Engineer: The target is an Asp23/Gls24 family envelope stress response protein from a Chloroflexota bacterium: MSEQLGTVTVAPDVIREIVRQTARAIPGVARMDTFQSPRVNRLLTARAATGIALDLDADLATIDLFIIAEPDAPMLSLGQTLQREIQRAVEDGLGMSVKQINVHIEDVADRFATTPE
The starting nanobody, numbered sequentially along the chain, is: QVKLEESGGGLVQAGGSLRLSCAASERLSNFAALAWFRQAPGAEREFVAVIGFSDGNTYYADSVKGRFTISRDNAKVTVYLQMNNLKREDTAVYFCAVLRKRGGLLSGDRKTYWGQGTQVTVSS

Folding the sequences together gives this model.
């Protein structure tokens, strides 16, 4: 009997997926900033896989979003739009309060950028 | 004590369709969201789809987007997963889970409620 799914922490996976899809839908976001991580570092696993670091305390979420921007994106307004839209998706969709959303624009896509990683 | 009952799984040929149901023992308005997950033997669980009950928005894993549709019944105790154009890689046990508004989204505790799962097997 496979009971491992019934033990834990479905909410973080759901929240990260909602945030990821919301962010990728915003014009100016080329992709999430993901990377391969050594398996031994669990603290980096979700951040590495999704580009999102999530801290949940009660119903209060702190969300760090790491993205690669399009070369012509207006960076300040992109960050503000991401904050607004992610707050709406999490608060309206899940009934959670958002404490803080930090947007980290880690790089700018090459003019001949390839598909997201 | 939320009880969840999945149904609708079975054997289907590739390209076919199935409709999964998840019936809750409480009104859906008591929950923040209902999600579907799946797990193939020897694999980690994989997010499939979620519907948020406050705004009705739906979100899908990239691997199923365009093929699967999550929806809810107006009677507000049942959520469905319509699965079209099924592929062999969709073979798994499918679980529904509800995320409770109060405490159900907190810090790793068992505030998420799970069904028993329903097997979906896609043959070539």
């Amino acid at each position: 009997m496979s009971e491992q799914l019934g033990t834990v922490t479905v909410a973080p996976d759901v929240i990260r997926e909602i945030v990821r899809q919301t962010a990728r839908a915003i014009p100016g976001v080329a992709r999430m900033d993901t990377f391969q991580s050594p398996r031994v570092n669990r603290l980096l696993t979700a951040r590495a896989a999704t580009g999102i670091a999530l801290d949940l305390d009660a119903d209060l979420a702190t969300i760090d979003l790491f993205i690669i921007a399009e070369p012509d994106a207006p960076m300040l307004s992109l960050g503000q739009t991401l904050q607004r839209e992610i707050q709406r998706a999490v608060e309206d969709g899940l009934g959670m309060s958002v404490k803080q959303i930090n947007v980290h624009i880690e790089d700018v896509a090459d003019r001949f950028a390839t598909t997201p990683e | 004590q939320v009880k969840l009952e999945e149904s609708g799984g079975g054997l289907v040929q590739a390209g076919g369709s199935l409709r999964l149901s998840c019936a809750a023992s409480e009104r859906l308005s008591n929950f923040a969201a209902l999600a579907w997950f799946r797990q193939a033997p020897g694999a980690e669980r994989e997010f499939v789809a979620v519907i948020g009950f406050s705004d009705g928005n739906t979100y899908y894993a990239d691997s199923v987007k365009g093929r699967f549709t999550i929806s809810r019944d107006n009677a507000k105790v049942t959520v469905y997963l319509q699965m079209n154009n099924l592929k062999r890689e969709d073979t798994a046990v499918y679980f529904c889970a509800v995320l409770r508004k109060r405490g159900g989204l907190l810090s790793g505790d068992r505030k998420t409620y799970w069904g028993q799962g329903t097997q979906v097997t896609v043959s070539s």
Where does it sit?

Analyst: On a mostly helical surface. Binder framework residues F37 and W114 meet target V10, F47 meets target E17, and D62 forms salt bridges with target R20 and R24. The binder's CDR2 covers target V14, I18, Q21, D92 and G93. All structures and binding effects here are computed, not measured. Each variant is compared with the reference, the best design so far.

Engineer: Does R to Y at position 102 raise, lower or preserve binding?

Analyst: It sharply lowers predicted binding, leaving no reliable pose. This CDR3 arginine has no stable target contact, so contacts don't explain the loss.

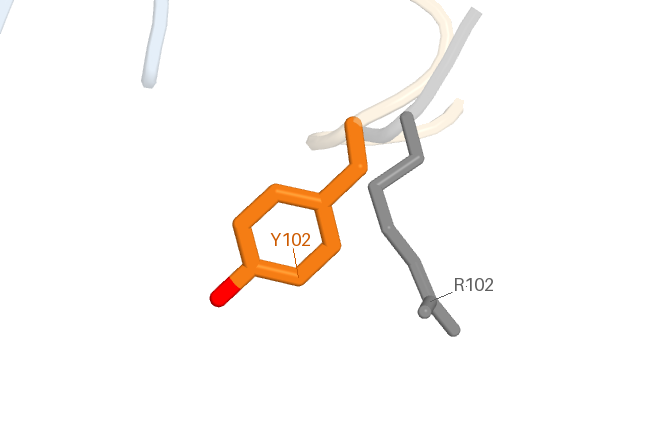
R to Y at 102, with no target residue near enough to draw; close-ups show old side chains gray, new ones orange and target residues blue. Each close-up shows one of several predicted models, with close polar atoms joined by dashes; only those that persist from model to model count as bonds in the text.

Engineer: What happens with Y to N at 59, G to Q at 104 and R to N at 110 together?

Analyst: Predicted binding plummets, with no dependable pose. In the reference, CDR2's Y59 rests on target I18 and Q21, while in CDR3, G104 has no steady partner and R110 grazes target V8. Losing the ring is a plausible cause, but no swap is isolated.

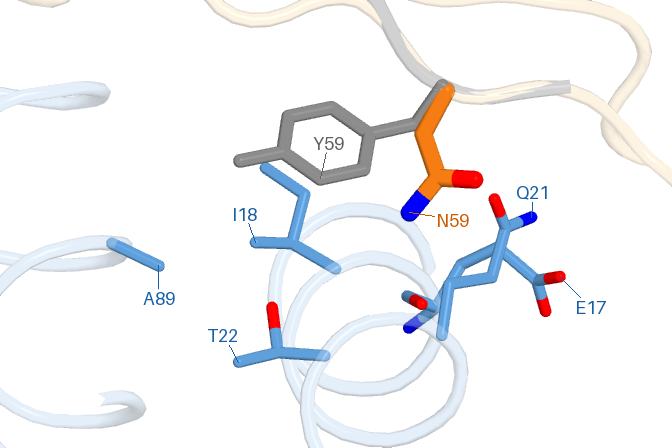
Y to N at 59, overlaid on the earlier pose, near target E17, I18 and Q21.

Engineer: Better, worse or a tie for S to R at 54?

Analyst: Predicted worse. The CDR2 serine hydrogen-bonds to the backbone of target D92, whereas the arginine variant has no trustworthy pose. Its long side chain may be hard to accommodate in this setting.

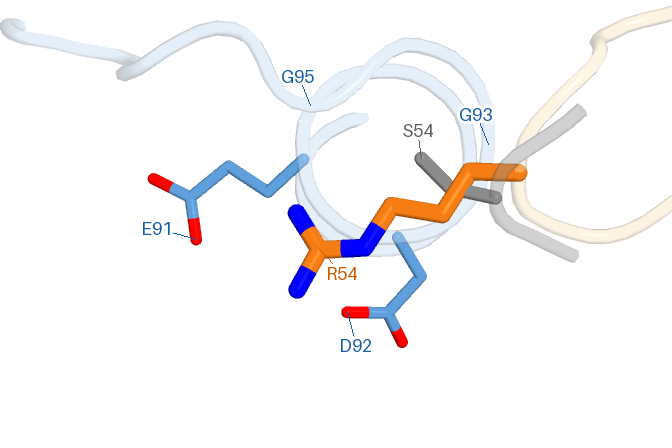
S to R at 54, near target E91, D92, G93 and G95.

Engineer: Which way does Y to K at 59 move binding?

Analyst: Steeply down in the prediction, with the pose uncertain. A flexible, charged lysine probably cannot replace the broad ring lying on target I18 and Q21.

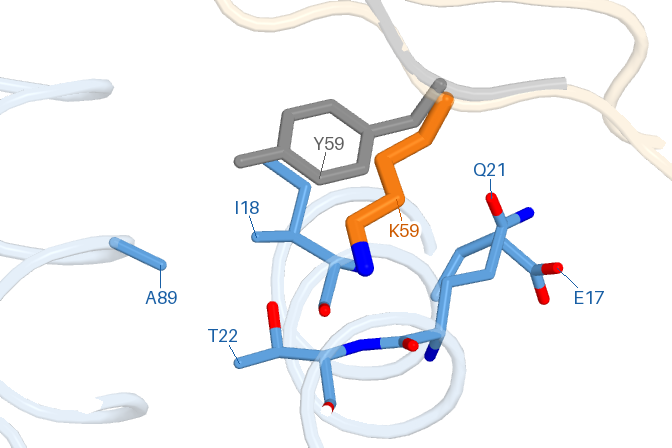
Y to K at 59, overlaid on the earlier pose, near target E17, I18 and Q21.

Engineer: What follows from L to P at 99?

Analyst: Expected binding falls heavily, and no clear pose emerges. The leucine only brushes target V10, so proline may be distorting the base of CDR3 by restricting its backbone.

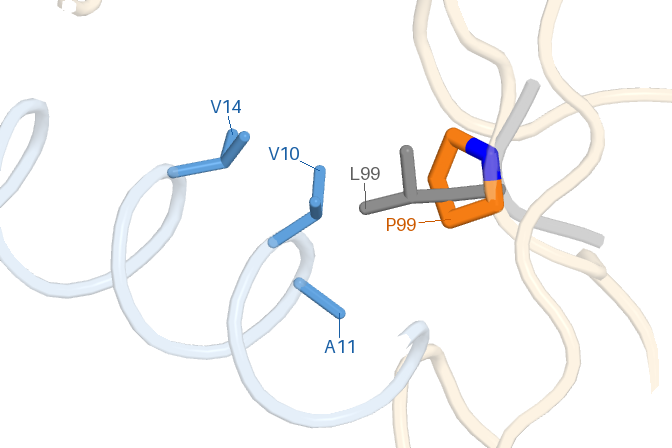
L to P at 99, near target V10, A11 and V14.

Engineer: How would you tag G to L at 52?

Analyst: Predicted better, and it becomes the reference. The CDR2 glycine scarcely reaches target G93, while leucine nestles against I18, G93 and L94. It appears to fill a hydrophobic gap between two target helices.

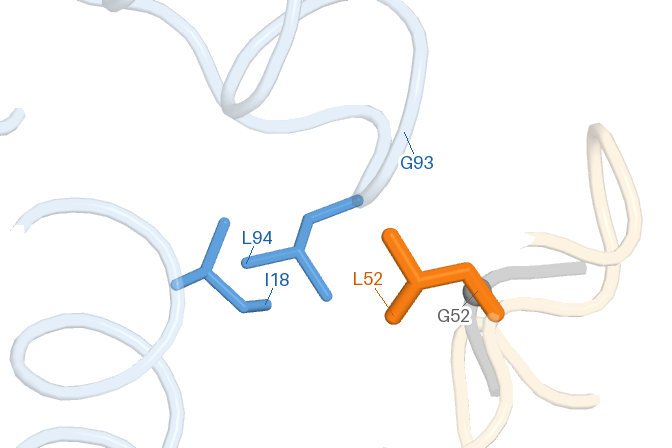
G to L at 52, near target I18, G93 and L94.

Engineer: Does A to H at 32 strengthen, weaken or preserve binding?

Analyst: It weakens predicted binding. The CDR1 alanine touches target L94. Histidine keeps that contact, adds G95 and hydrogen-bonds to the L94 backbone, but binder L52 loses its contact with L94. That trade may cost more than it gains.

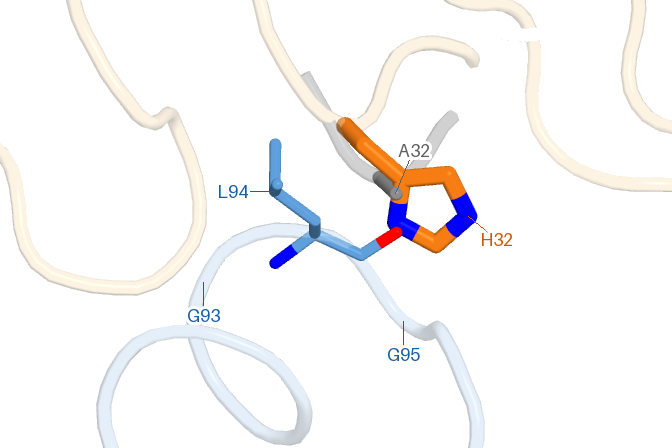
A to H at 32, near target G93, L94 and G95.

Engineer: Suppose we swap D to F at 55. What happens?

Analyst: Modelled binding decreases. This CDR2 aspartate now only skims target G93, and phenylalanine leans on D92. An acidic residue is probably a poor partner for a hydrophobic ring.

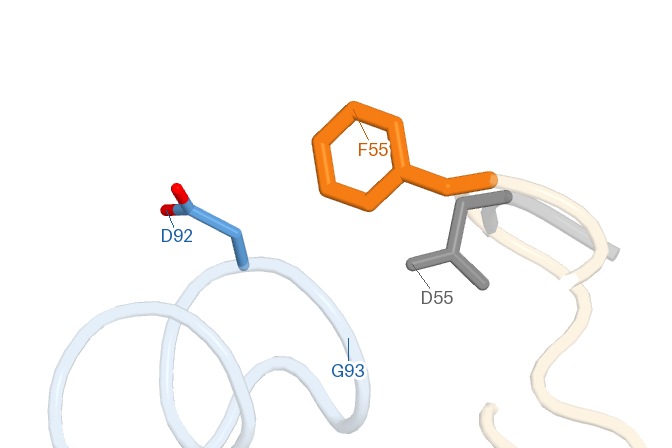
D to F at 55, near target D92 and G93.

Engineer: Is A to H at 33 better, worse or level?

Analyst: Predicted worse. The CDR1 alanine grazes target L94, whereas histidine contacts V10 and L94 and hydrogen-bonds to the L94 backbone. However, the pose shifts: binder A32 leaves target L94, F37 leaves V14, and S54 loses its hydrogen bond to D92. The rigid, polar ring seems to fit at its neighbours' expense.

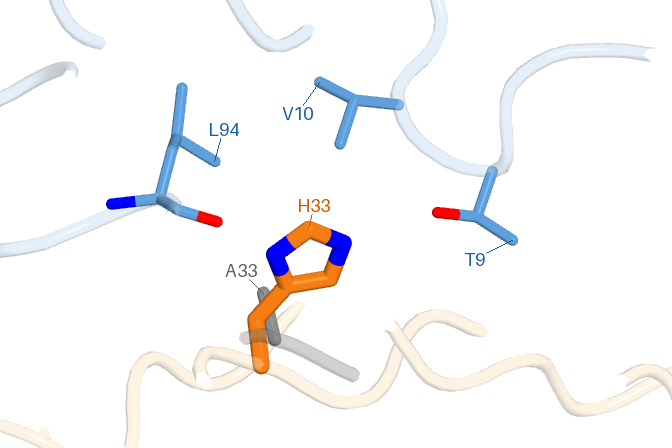
A to H at 33, near target T9, V10 and L94.

Engineer: Does L to D at 52 raise, lower or maintain binding?

Analyst: It greatly lowers predicted binding, and the pose becomes unreliable. Replacing the leucine against target I18, G93 and L94 would put a charge in a greasy recess, which is likely costly.

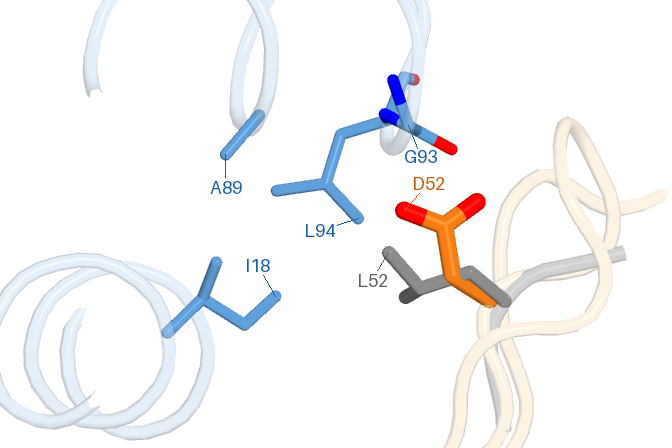
L to D at 52, overlaid on the earlier pose, near target I18, G93 and L94.

Engineer: What happens with R to L at 110?

Analyst: Predicted binding stays about level, so the reference stands. Arginine's hydrogen bond to the target L94 backbone gives way to leucine packing against M96, apparently an even exchange.

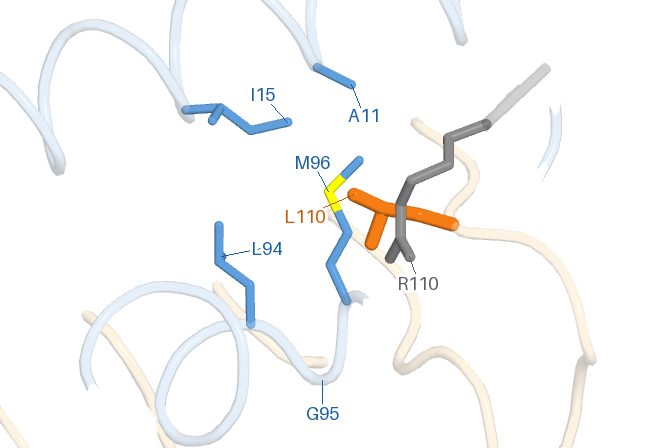
R to L at 110, near target A11, L94, G95 and M96.

Engineer: What tag does T to D at 112 get?

Analyst: Predicted better, making it the reference, with L52 retained. The CDR3 threonine touches target V10 and hydrogen-bonds to its backbone, while aspartate has no stable contact. The binder resettles: its A97 and L99 meet target V10, its L105 meets target D59, and its A32 leaves target L94. The gain may come from that repositioning, though the contacts don't show why aspartate prompts it.

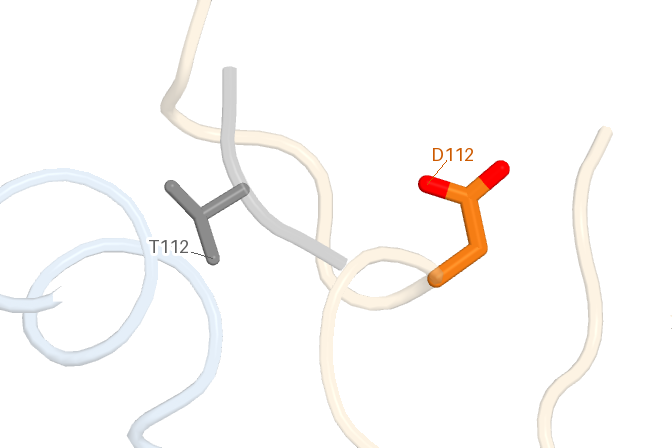
T to D at 112, with the old binder overlaid on the new pose and no target residue near enough to draw.

Engineer: Together, do A to L at 33, S to R at 54 and G to R at 108 raise, lower or preserve binding?

Analyst: They raise predicted binding, and all three join the reference. Binder L33 packs against target V14, where alanine only brushed L94. Of the serine's hydrogen bonds to the target D92 and G93 backbones, R54 keeps the first, and it lies along D92, G93 and G95. In CDR3, R108 forms a salt bridge with target D59, where glycine had no steady partner.

The pose shifts, bringing binder D55 onto target D92 and G93, while binder F37 and L99 leave V14 and A97 leaves V10. No single swap can take the credit. R54 fared worse alone in the starting design, so it either depends on its surroundings or is outweighed by the other swaps.

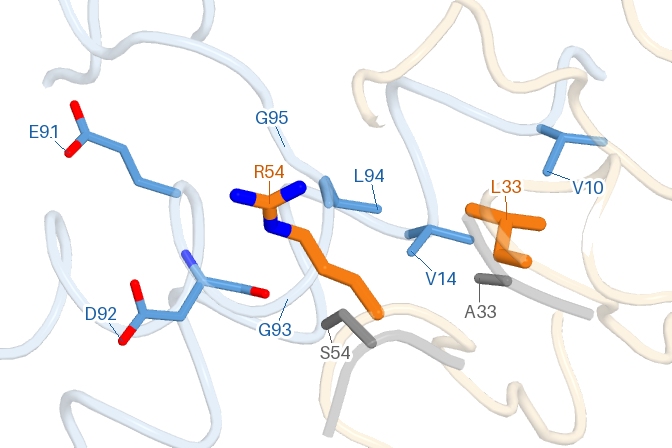
S to R at 54 and A to L at 33, near target V10, V14, D92, G93 and G95.

Engineer: What does L to N at 52 do?

Analyst: Expected binding drops sharply. Asparagine keeps contact with target G93 and hydrogen-bonds to its backbone, but loses I18. As the pose shifts, binder F37 regains target V14, but R54 leaves G93 and G95, and D55 stops packing against D92. As with aspartate, a polar group seems a poor substitute for hydrophobic bulk.

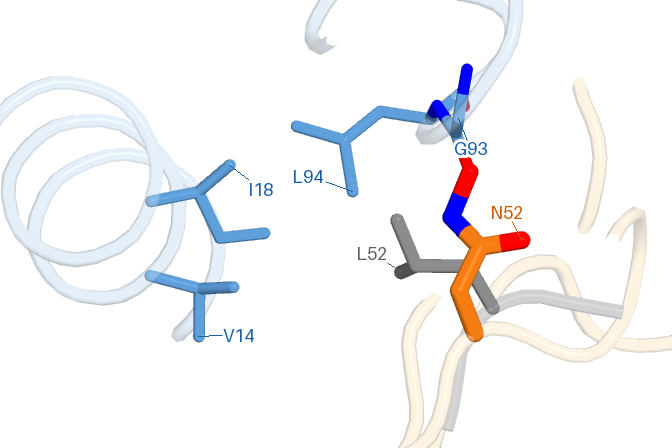
L to N at 52, near target V14, I18, G93 and L94.

Engineer: Better, worse or a tie for Y to L at 59?

Analyst: Predicted worse. Leucine holds target I18 but loses Q21. Binder L33 gains target V10, while D55 stops packing against G93. Hydrophobicity alone seems to do only part of the tyrosine's job.

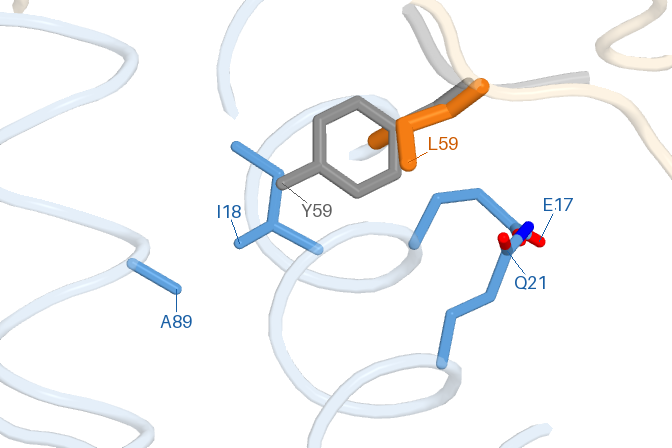
Y to L at 59, near target E17, I18 and Q21.

Engineer: Does Y to S at 59 raise, lower or preserve binding?

Analyst: It lowers predicted binding drastically. Serine loses target I18 and only grazes E17 and Q21. The pose moves, with binder R54 leaving target G93 and G95, and D55 no longer packing against D92. Tyrosine's broad ring probably helps seat all of CDR2.

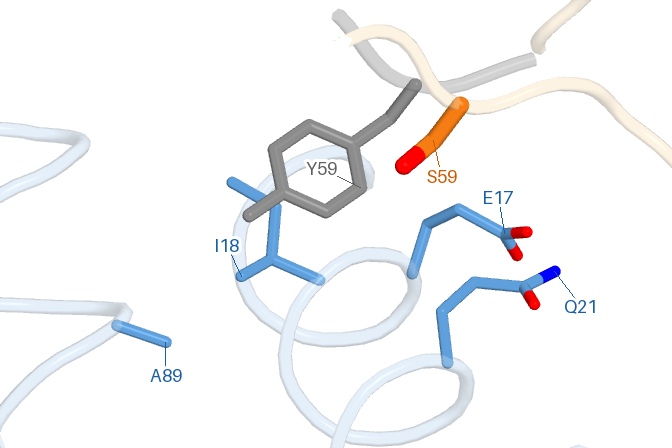
Y to S at 59, near target E17, I18 and Q21.

Engineer: Which design comes out best overall?

Analyst: The one carrying L33, L52, R54, R108 and D112. Its predicted binding is far better than the start's, and its modelled interface is confident: QVKLEESGGGLVQAGGSLRLSCAASERLSNFALLAWFRQAPGAEREFVAVILFRDGNTYYADSVKGRFTISRDNAKVTVYLQMNNLKREDTAVYFCAVLRKRGGLLSRDRKDYWGQGTQVTVSS

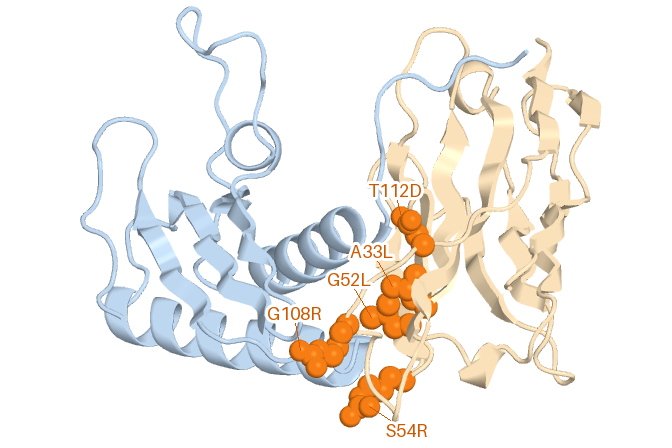
The final complex, with the target pale blue, the binder pale orange and side chains that differ from the start as orange spheres.

Engineer: So what does this target want from a binder?

Analyst: The predictions favor hydrophobic cover for target V10, V14 and I18. The clearest preferences are binder L52, against target I18 and G93, and Y59, spanning I18 and Q21. Binder L33, F37, V50, L99 and W114 cover the two valines.

Around that core, the favored design pairs binder D62 with target R20 and R24, and binder R108 with target D59. Binder R54, D55 and L106 hydrogen-bond to the backbone of the target's D92 to G95 stretch. Aspartate is favored over threonine at binder 112, and in the final pose it hydrogen-bonds to the target V10 backbone. Binder 110 tolerates arginine or leucine in the setting tested.

The predictions disfavor polar residues at binder 52, nonaromatic replacements at 59, histidine at 32 or 33, phenylalanine at 55, proline at 99 and tyrosine at 102. An extra hydrogen bond does not appear to pay when it disrupts the surrounding packing.